The target is a DUF4160 domain-containing protein from Pseudomonadota, possibly a single domain of it, and the binder is a 77-residue minibinder.

Target sequence: MSPVVFRHRGYRFLFYANEGTPREPPHIHVIKDHIDAKFWLWPDVSLAYNDGFDARIVRKLIPIIEAQRGTIERAWNDFFGEAD

Starting binder sequence: NRDEKALAEAQELNKKNTKALLKIDKASKKEAEKLLKELKKDYKKLIKKFENKKYKREGKRSLRSYAKIIEKYIASQ

Here is the predicted structure of the unmutated complex.
């Protein structure tokens, strides 16, 4: 199960369920048109990898992710946190 | 633990290189070539610090991602 945290202009911002084991620092995947990029949230939003977006798009995605940091971190903790 | 420390180093390295990537269109060709050389050195060193193969693979993907962007810029100059 891969929860979509939010959407922006056709991009889906989501987690992959299997990336919480082993536990990783918070991050977010951005998907559009079968292209995947991964961004770390800490210490600042940074590119982990980019499977095909051009540099201009990557530069635009970073401030979008920064603006949603709180939303993403809450969703991360809810999804990958301790399940009771 | 070893992988936690290496991940923290990776995130600081990614922060540094993301800043450089955001400004790549303002770099001279010489500056971009220096960045590429340092980036390759830094990521190769970092990748060796991980025990978990998943993190080693991700570090290699990260290196390739940054390098491709910088290499395209250099070629356009």

The target's site centres on strand residues Lys38, Trp40 and Ser46 to Asn50, with neighbouring loops and a helix bearing Ala55, Val58, Arg59 and Ile62. The binder meets it with helices 1 and 3. All structures and effects on binding here are computational judgements of a modelled interface, not measurements.

## Trial 1: L21M

The predicted effect of L21M on binding, judged against the starting design, is neutral. Leu21, in binder helix 1, only grazes target Leu47, Val58 and Arg59. Methionine packs against the first two, and binder Leu7 picks up target Trp40, but these contacts bring no clear benefit. Leucine stays.

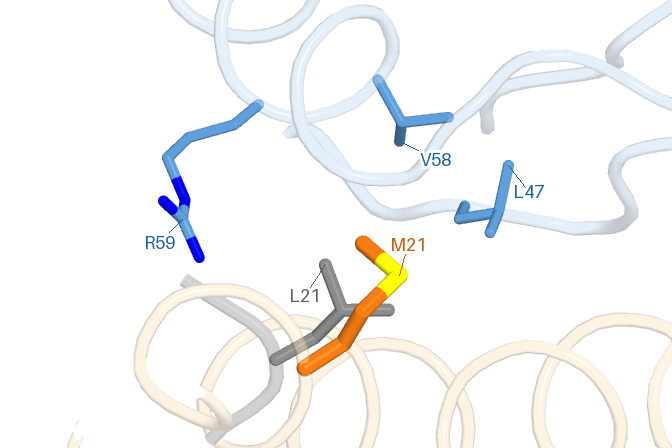
L21M beside target Leu47, Val58 and Arg59, with the old side chain gray, the new one orange and target residues blue. These views use one predicted model apiece and draw its polar contacts as dashes; the text goes by what most predictions agree on, which may be fewer bonds.

## Trial 2: K15E

K15E has a neutral influence on modelled binding. In binder helix 1, Lys15 forms a salt bridge with target Asp44. Glutamate puts like charges together, but hydrogen bonds to the Asp44 backbone and packs against target Pro43, which may compensate. Lysine stays.

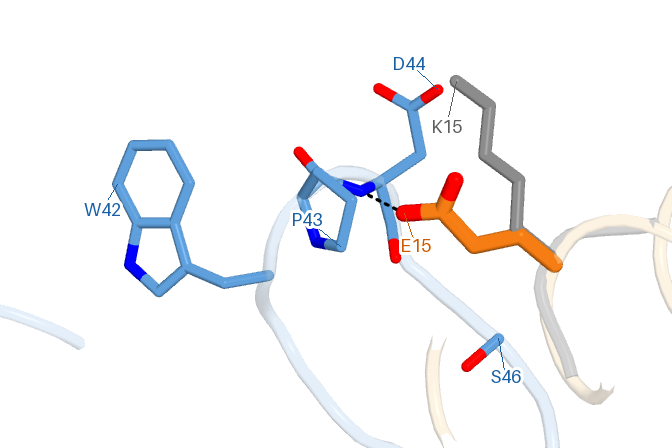
K15E with target Trp42, Pro43, Asp44 and Ser46.

## Trial 3: S62V

If S62V is made, the binder is predicted to bind far worse. Ser62, in binder helix 3, hydrogen bonds to the backbone of target Ala48. Valine has no hydroxyl and adds a branch, either of which could be responsible, though the model finds no reliable arrangement to inspect. Serine stays.

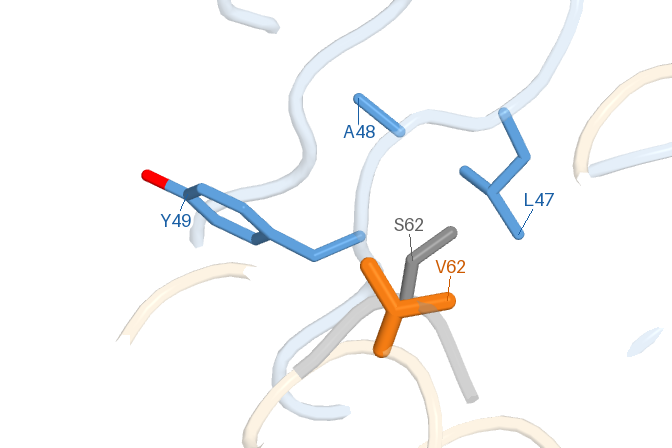
S62V with target Leu47, Ala48 and Tyr49.

## Trial 4: Q11D

The computed effect of Q11D is a large reduction in binding. Gln11, in binder helix 1, lies against target Pro25 and Trp40 and hydrogen bonds to the Trp42 backbone. The variant cannot be placed with confidence. Aspartate is probably too short, and its charge ill suited to these nonpolar neighbours. Glutamine stays.

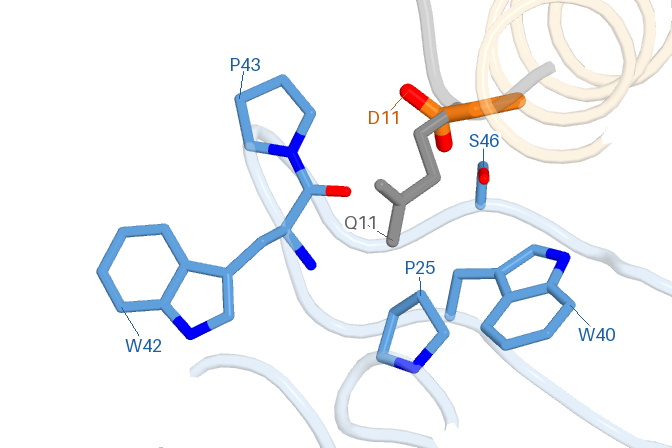
Q11D with target Pro25, Trp40, Trp42, Pro43 and Ser46.

## Trial 5: I69Y

I69Y is predicted to leave binding about the same. Ile69, in binder helix 3, rests on target Ala55. Tyrosine keeps that contact and adds hydrogen bonds to target Asn50 and the Phe53 backbone, which may merely replace bonds to water. Isoleucine stays.

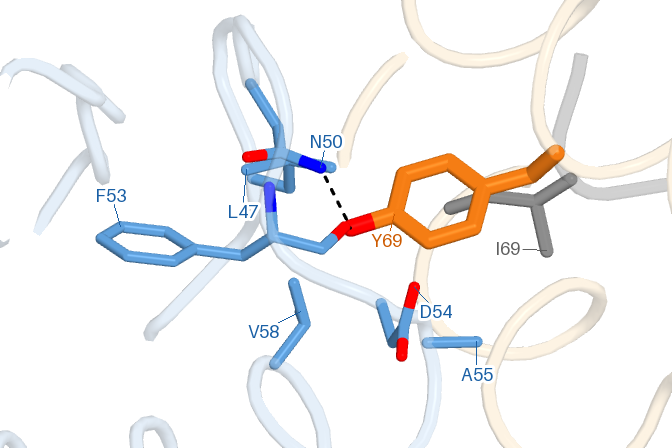
I69Y with target Leu47, Asn50, Phe53, Asp54, Ala55 and Val58.

## Trial 6: N52V

With N52V, the binder is expected to bind equally well. Neither side chain at this binder loop position keeps contact with the target, which fits the result, although binder Tyr55 now settles against target Pro22. Asparagine stays.

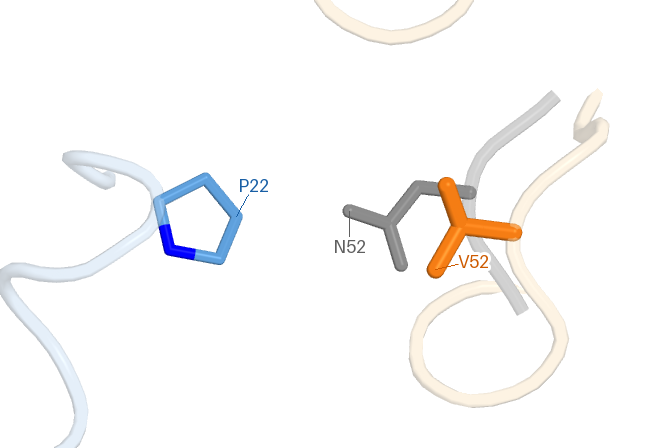
N52V with target Pro22.

## Trial 7: Y66H

The modelled effect of Y66H is neutral. Tyr66, in binder helix 3, packs against target Leu47 and hydrogen bonds to its backbone; histidine keeps only the packing. Binder Asn14 gains contact with Leu47, and binder Leu22 and Asp25 make polar contacts with target Arg59, while binder Ile69 leaves target Ala55. These changes may cancel, and tyrosine stays.

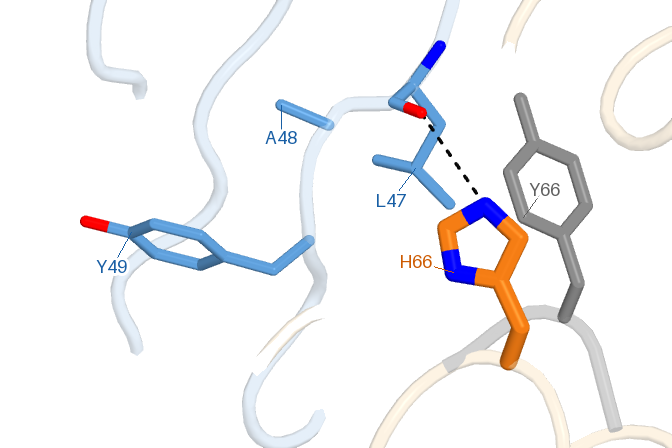
Y66H with target Leu47, Ala48 and Tyr49.

## Trial 8: L21S

L21S disfavors binding in the prediction. Serine loses binder Leu21's light contacts with target Leu47, Val58 and Arg59, the binder shifts, and its Leu22 parts from target Ile62. Since methionine is tolerated, nonpolar bulk here probably helps to seat helix 1. Leucine stays.

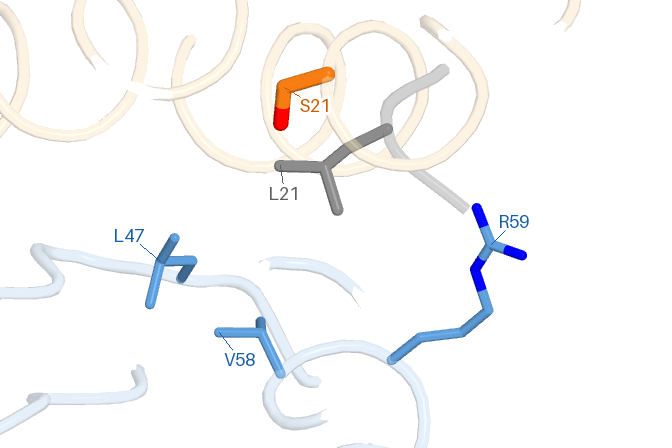
L21S with target Leu47, Val58 and Arg59.

## Trial 9: Y55F

If Y55F is made, the binder is predicted to bind better. Tyr55, in binder helix 3, only brushes target Pro22 and Glu24, whereas phenylalanine packs against both. Binder Leu7 also reaches target Trp40. Without its hydroxyl, the ring may sit more snugly on this target loop. Y55F is carried forward in the best design so far.

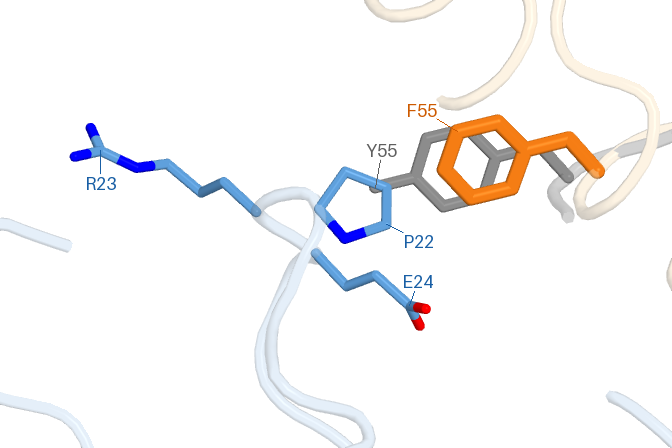
Y55F with target Pro22, Arg23 and Glu24.

## Trial 10: D25E

The predicted effect of D25E, judged against the best design so far, is neutral. Asp25, in binder helix 1, has no lasting target contact. The longer glutamate reaches target Arg59 for packing and a salt bridge, but water may weaken this pairing too much for it to matter. Aspartate stays.

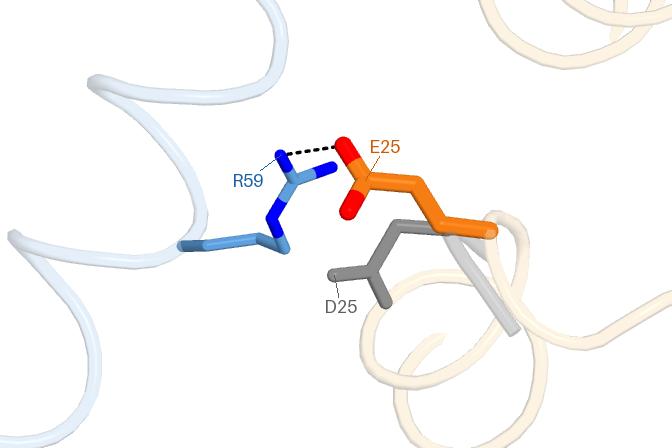
D25E with target Arg59.

## Trial 11: R61Y

R61Y disfavors modelled binding. Arg61, in binder helix 3, lies against target Tyr49. With tyrosine the binder docks differently, and the ring meets target Arg23, Glu24 and Pro25, hydrogen bonding to the Glu24 backbone. The new contacts apparently do not make up for the original fit. Arginine stays.

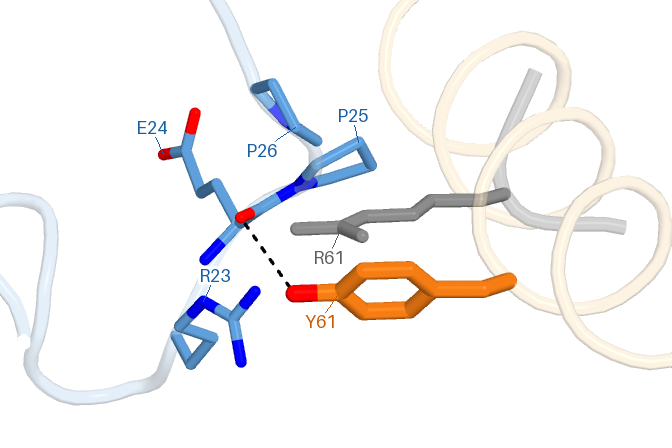
R61Y with target Arg23, Glu24, Pro25 and Pro26, the old binder superimposed on the new pose.

## Trial 12: Y66F

With Y66F, the binder is expected to bind better. Phenylalanine gives up binder Tyr66's hydrogen bond to the target Leu47 backbone but still packs against that residue, as binder Asn14 now does too. Histidine makes both contacts without benefit, so the gain may come from a wholly nonpolar ring suiting leucine. Y66F is carried forward alongside Y55F.

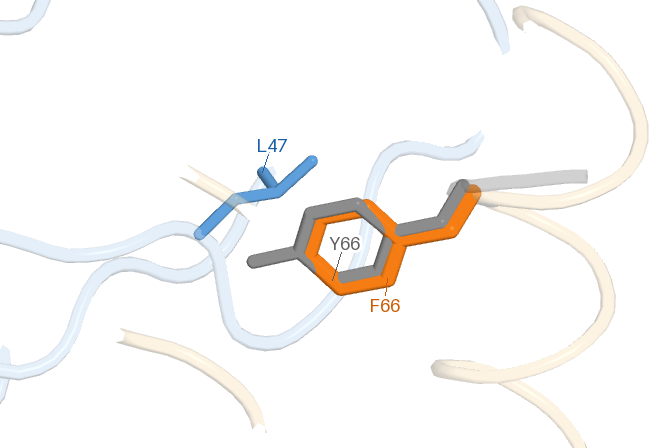
Y66F with target Leu47.

## Trial 13: F66A

The computed effect of F66A is a reduction in binding. Alanine cannot reach target Leu47 as binder Phe66 does. Binder Leu7 and Ser65 also lose their packing against target Trp40 and Tyr49 respectively, although binder Leu22 gains target Val58. The ring seems to fill space that a methyl group cannot. Phenylalanine stays.

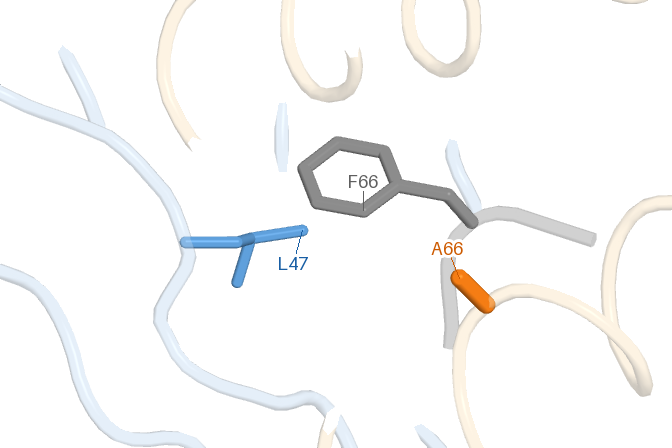
F66A with target Leu47.

## Trial 14: S62I

S62I strongly disfavors predicted binding. Isoleucine touches target Ala48 but lacks binder Ser62's hydrogen bond to it. Binder Leu7, Asn14 and Glu58 lose packing against target Trp40, Leu47 and Lys38 respectively, though Asn14 gains a hydrogen bond to the Leu47 backbone. The extra bulk may push the surfaces apart. Serine stays.

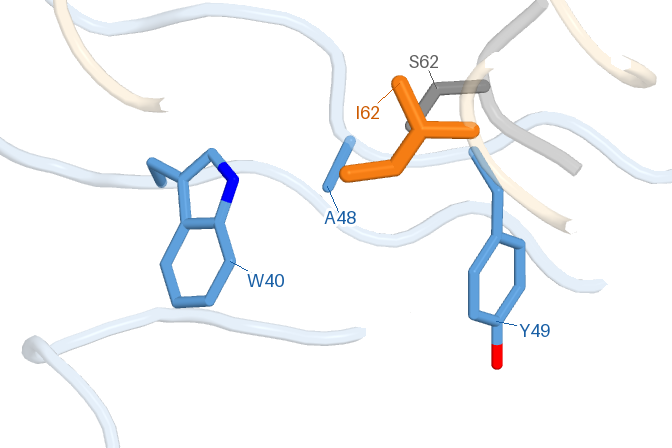
S62I with target Trp40, Ala48 and Tyr49.

## Trial 15: I69V

If I69V is made, the binder is predicted to bind equally well. In the best design so far, binder Ile69 only skims target Asn50 and Ala55. Valine loses touch with both, while binder Leu22 picks up target Val58. With tyrosine also neutral, this position appears to contribute little. Isoleucine stays.

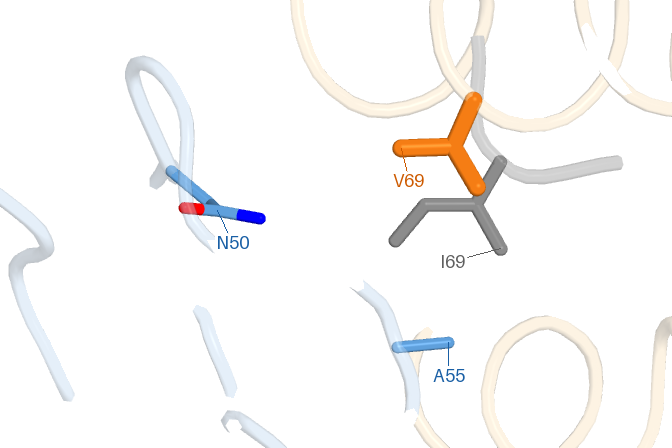
I69V with target Asn50 and Ala55.

## Trial 16: S62W

The modelled effect of S62W is a large reduction in binding. Tryptophan lies against target Trp40, Ala48 and Tyr49, but binder Ser62's hydrogen bond to Ala48 is gone, along with the same three packing contacts that isoleucine disrupts. Every replacement is larger and lacks the hydroxyl, so crowding and the lost bond cannot be separated. Serine stays.

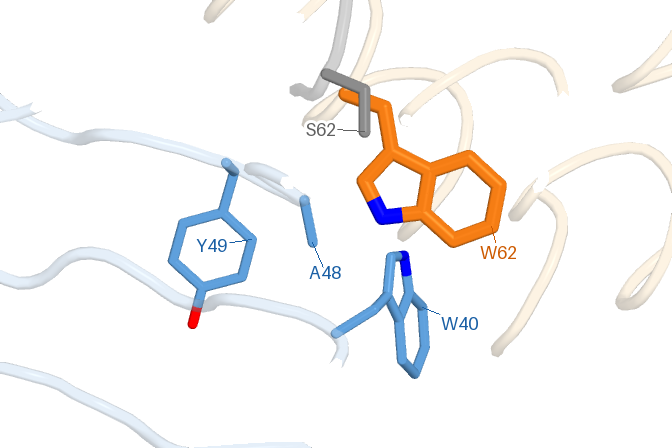
S62W with target Trp40, Ala48 and Tyr49.

## Trial 17: E58S

E58S disfavors binding in the model. Glu58, in binder helix 3, packs against target Lys38 and Tyr49 and forms a salt bridge with Lys38. Serine keeps none of this, and binder Arg61 loses a salt bridge with target Asp51. These losses apparently outweigh removing a negative charge from beside target Glu24. Glutamate stays.

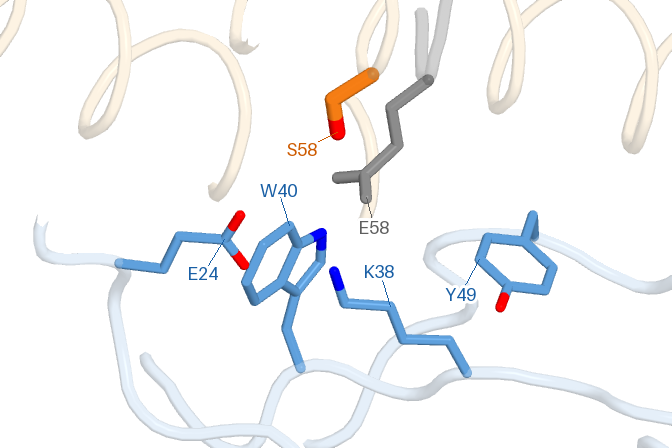
E58S with target Glu24, Lys38, Trp40 and Tyr49.

## Trial 18: L22Q

With L22Q, the binder is expected to bind about as well. Leu22, in binder helix 1, packs against target Arg59 and Ile62. Glutamine keeps only the Ile62 contact, while binder Lys15 gains target Pro43. The position seems to tolerate a polar side chain of similar size. Leucine stays.

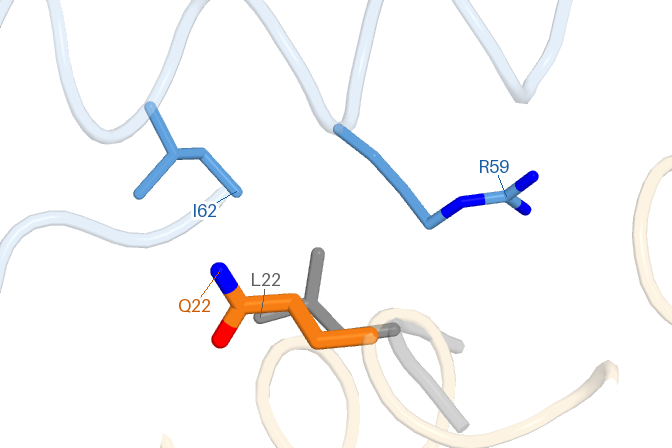
L22Q with target Arg59 and Ile62.

## Trial 19: E58D

The predicted effect of E58D is an improvement. Like binder Glu58, aspartate pairs with target Lys38 and packs against Tyr49, though it no longer packs on Lys38 and lies near target Glu19 as well as Glu24. Binder Lys54 gains packing and a salt bridge with Glu19 while nearing Lys38, and binder Lys15 stops packing on target Asp44. The shorter acid may let this cluster of charges settle more favorably, although the contacts are mixed. E58D is carried forward.

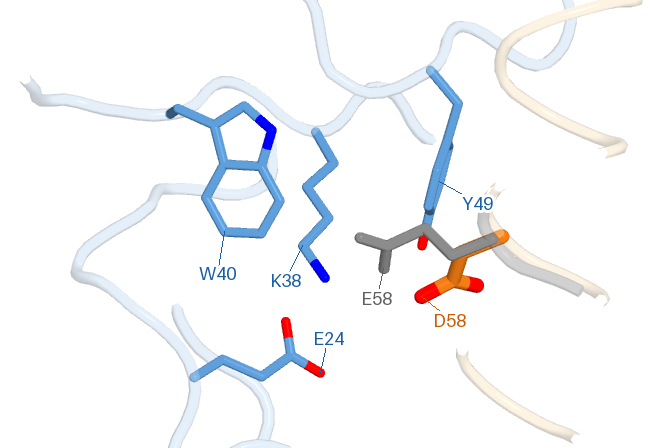
E58D with target Glu24, Lys38, Trp40 and Tyr49.

## The resulting design

The best design overall carries Y55F+E58D+Y66F. It is predicted to bind far better than the starting design, and its interface is modelled with confidence.

Final binder sequence: NRDEKALAEAQELNKKNTKALLKIDKASKKEAEKLLKELKKDYKKLIKKFENKKFKRDGKRSLRSFAKIIEKYIASQ

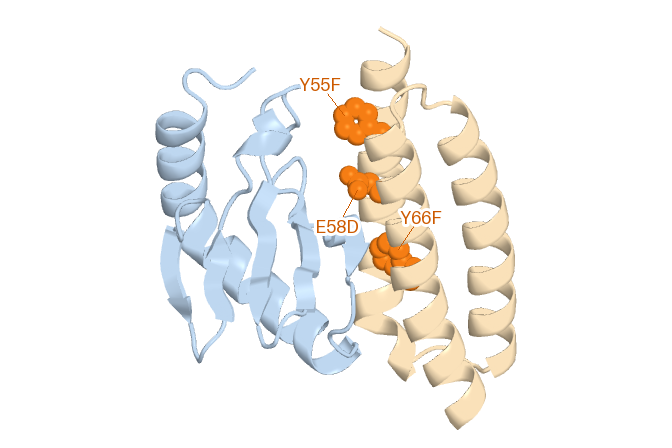
The whole final complex, with the target pale blue, the binder pale orange and side chains that differ from the start as orange spheres.

## What the target wants

In binder helix 3, the predictions favor a small serine at 62, hydrogen bonded to the target Ala48 backbone. They favor phenylalanine over tyrosine at both 55, against target Pro22 and Glu24, and 66, against target Leu47. Position 58 does best with an acid paired with target Lys38, preferably aspartate, and 61 with arginine meeting target Tyr49 and Asp51.

In binder helix 1, they favor glutamine at 11, spanning target Pro25, Trp40 and the Trp42 backbone, and leucine or methionine at 21. Binder Thr18 and Ser65 also hydrogen bond to the target backbone, at Leu47 and Asn50 respectively, but their importance is untested. Binder positions 15, 22, 25, 52 and 69 tolerate the substitutions tried, and extra polar contacts there bring no predicted gain.

Above all, the predictions argue against larger nonpolar side chains at binder position 62 and aspartate at 11. They also disfavor tyrosine at 61 and cutting 21, 58 or 66 down to serine or alanine.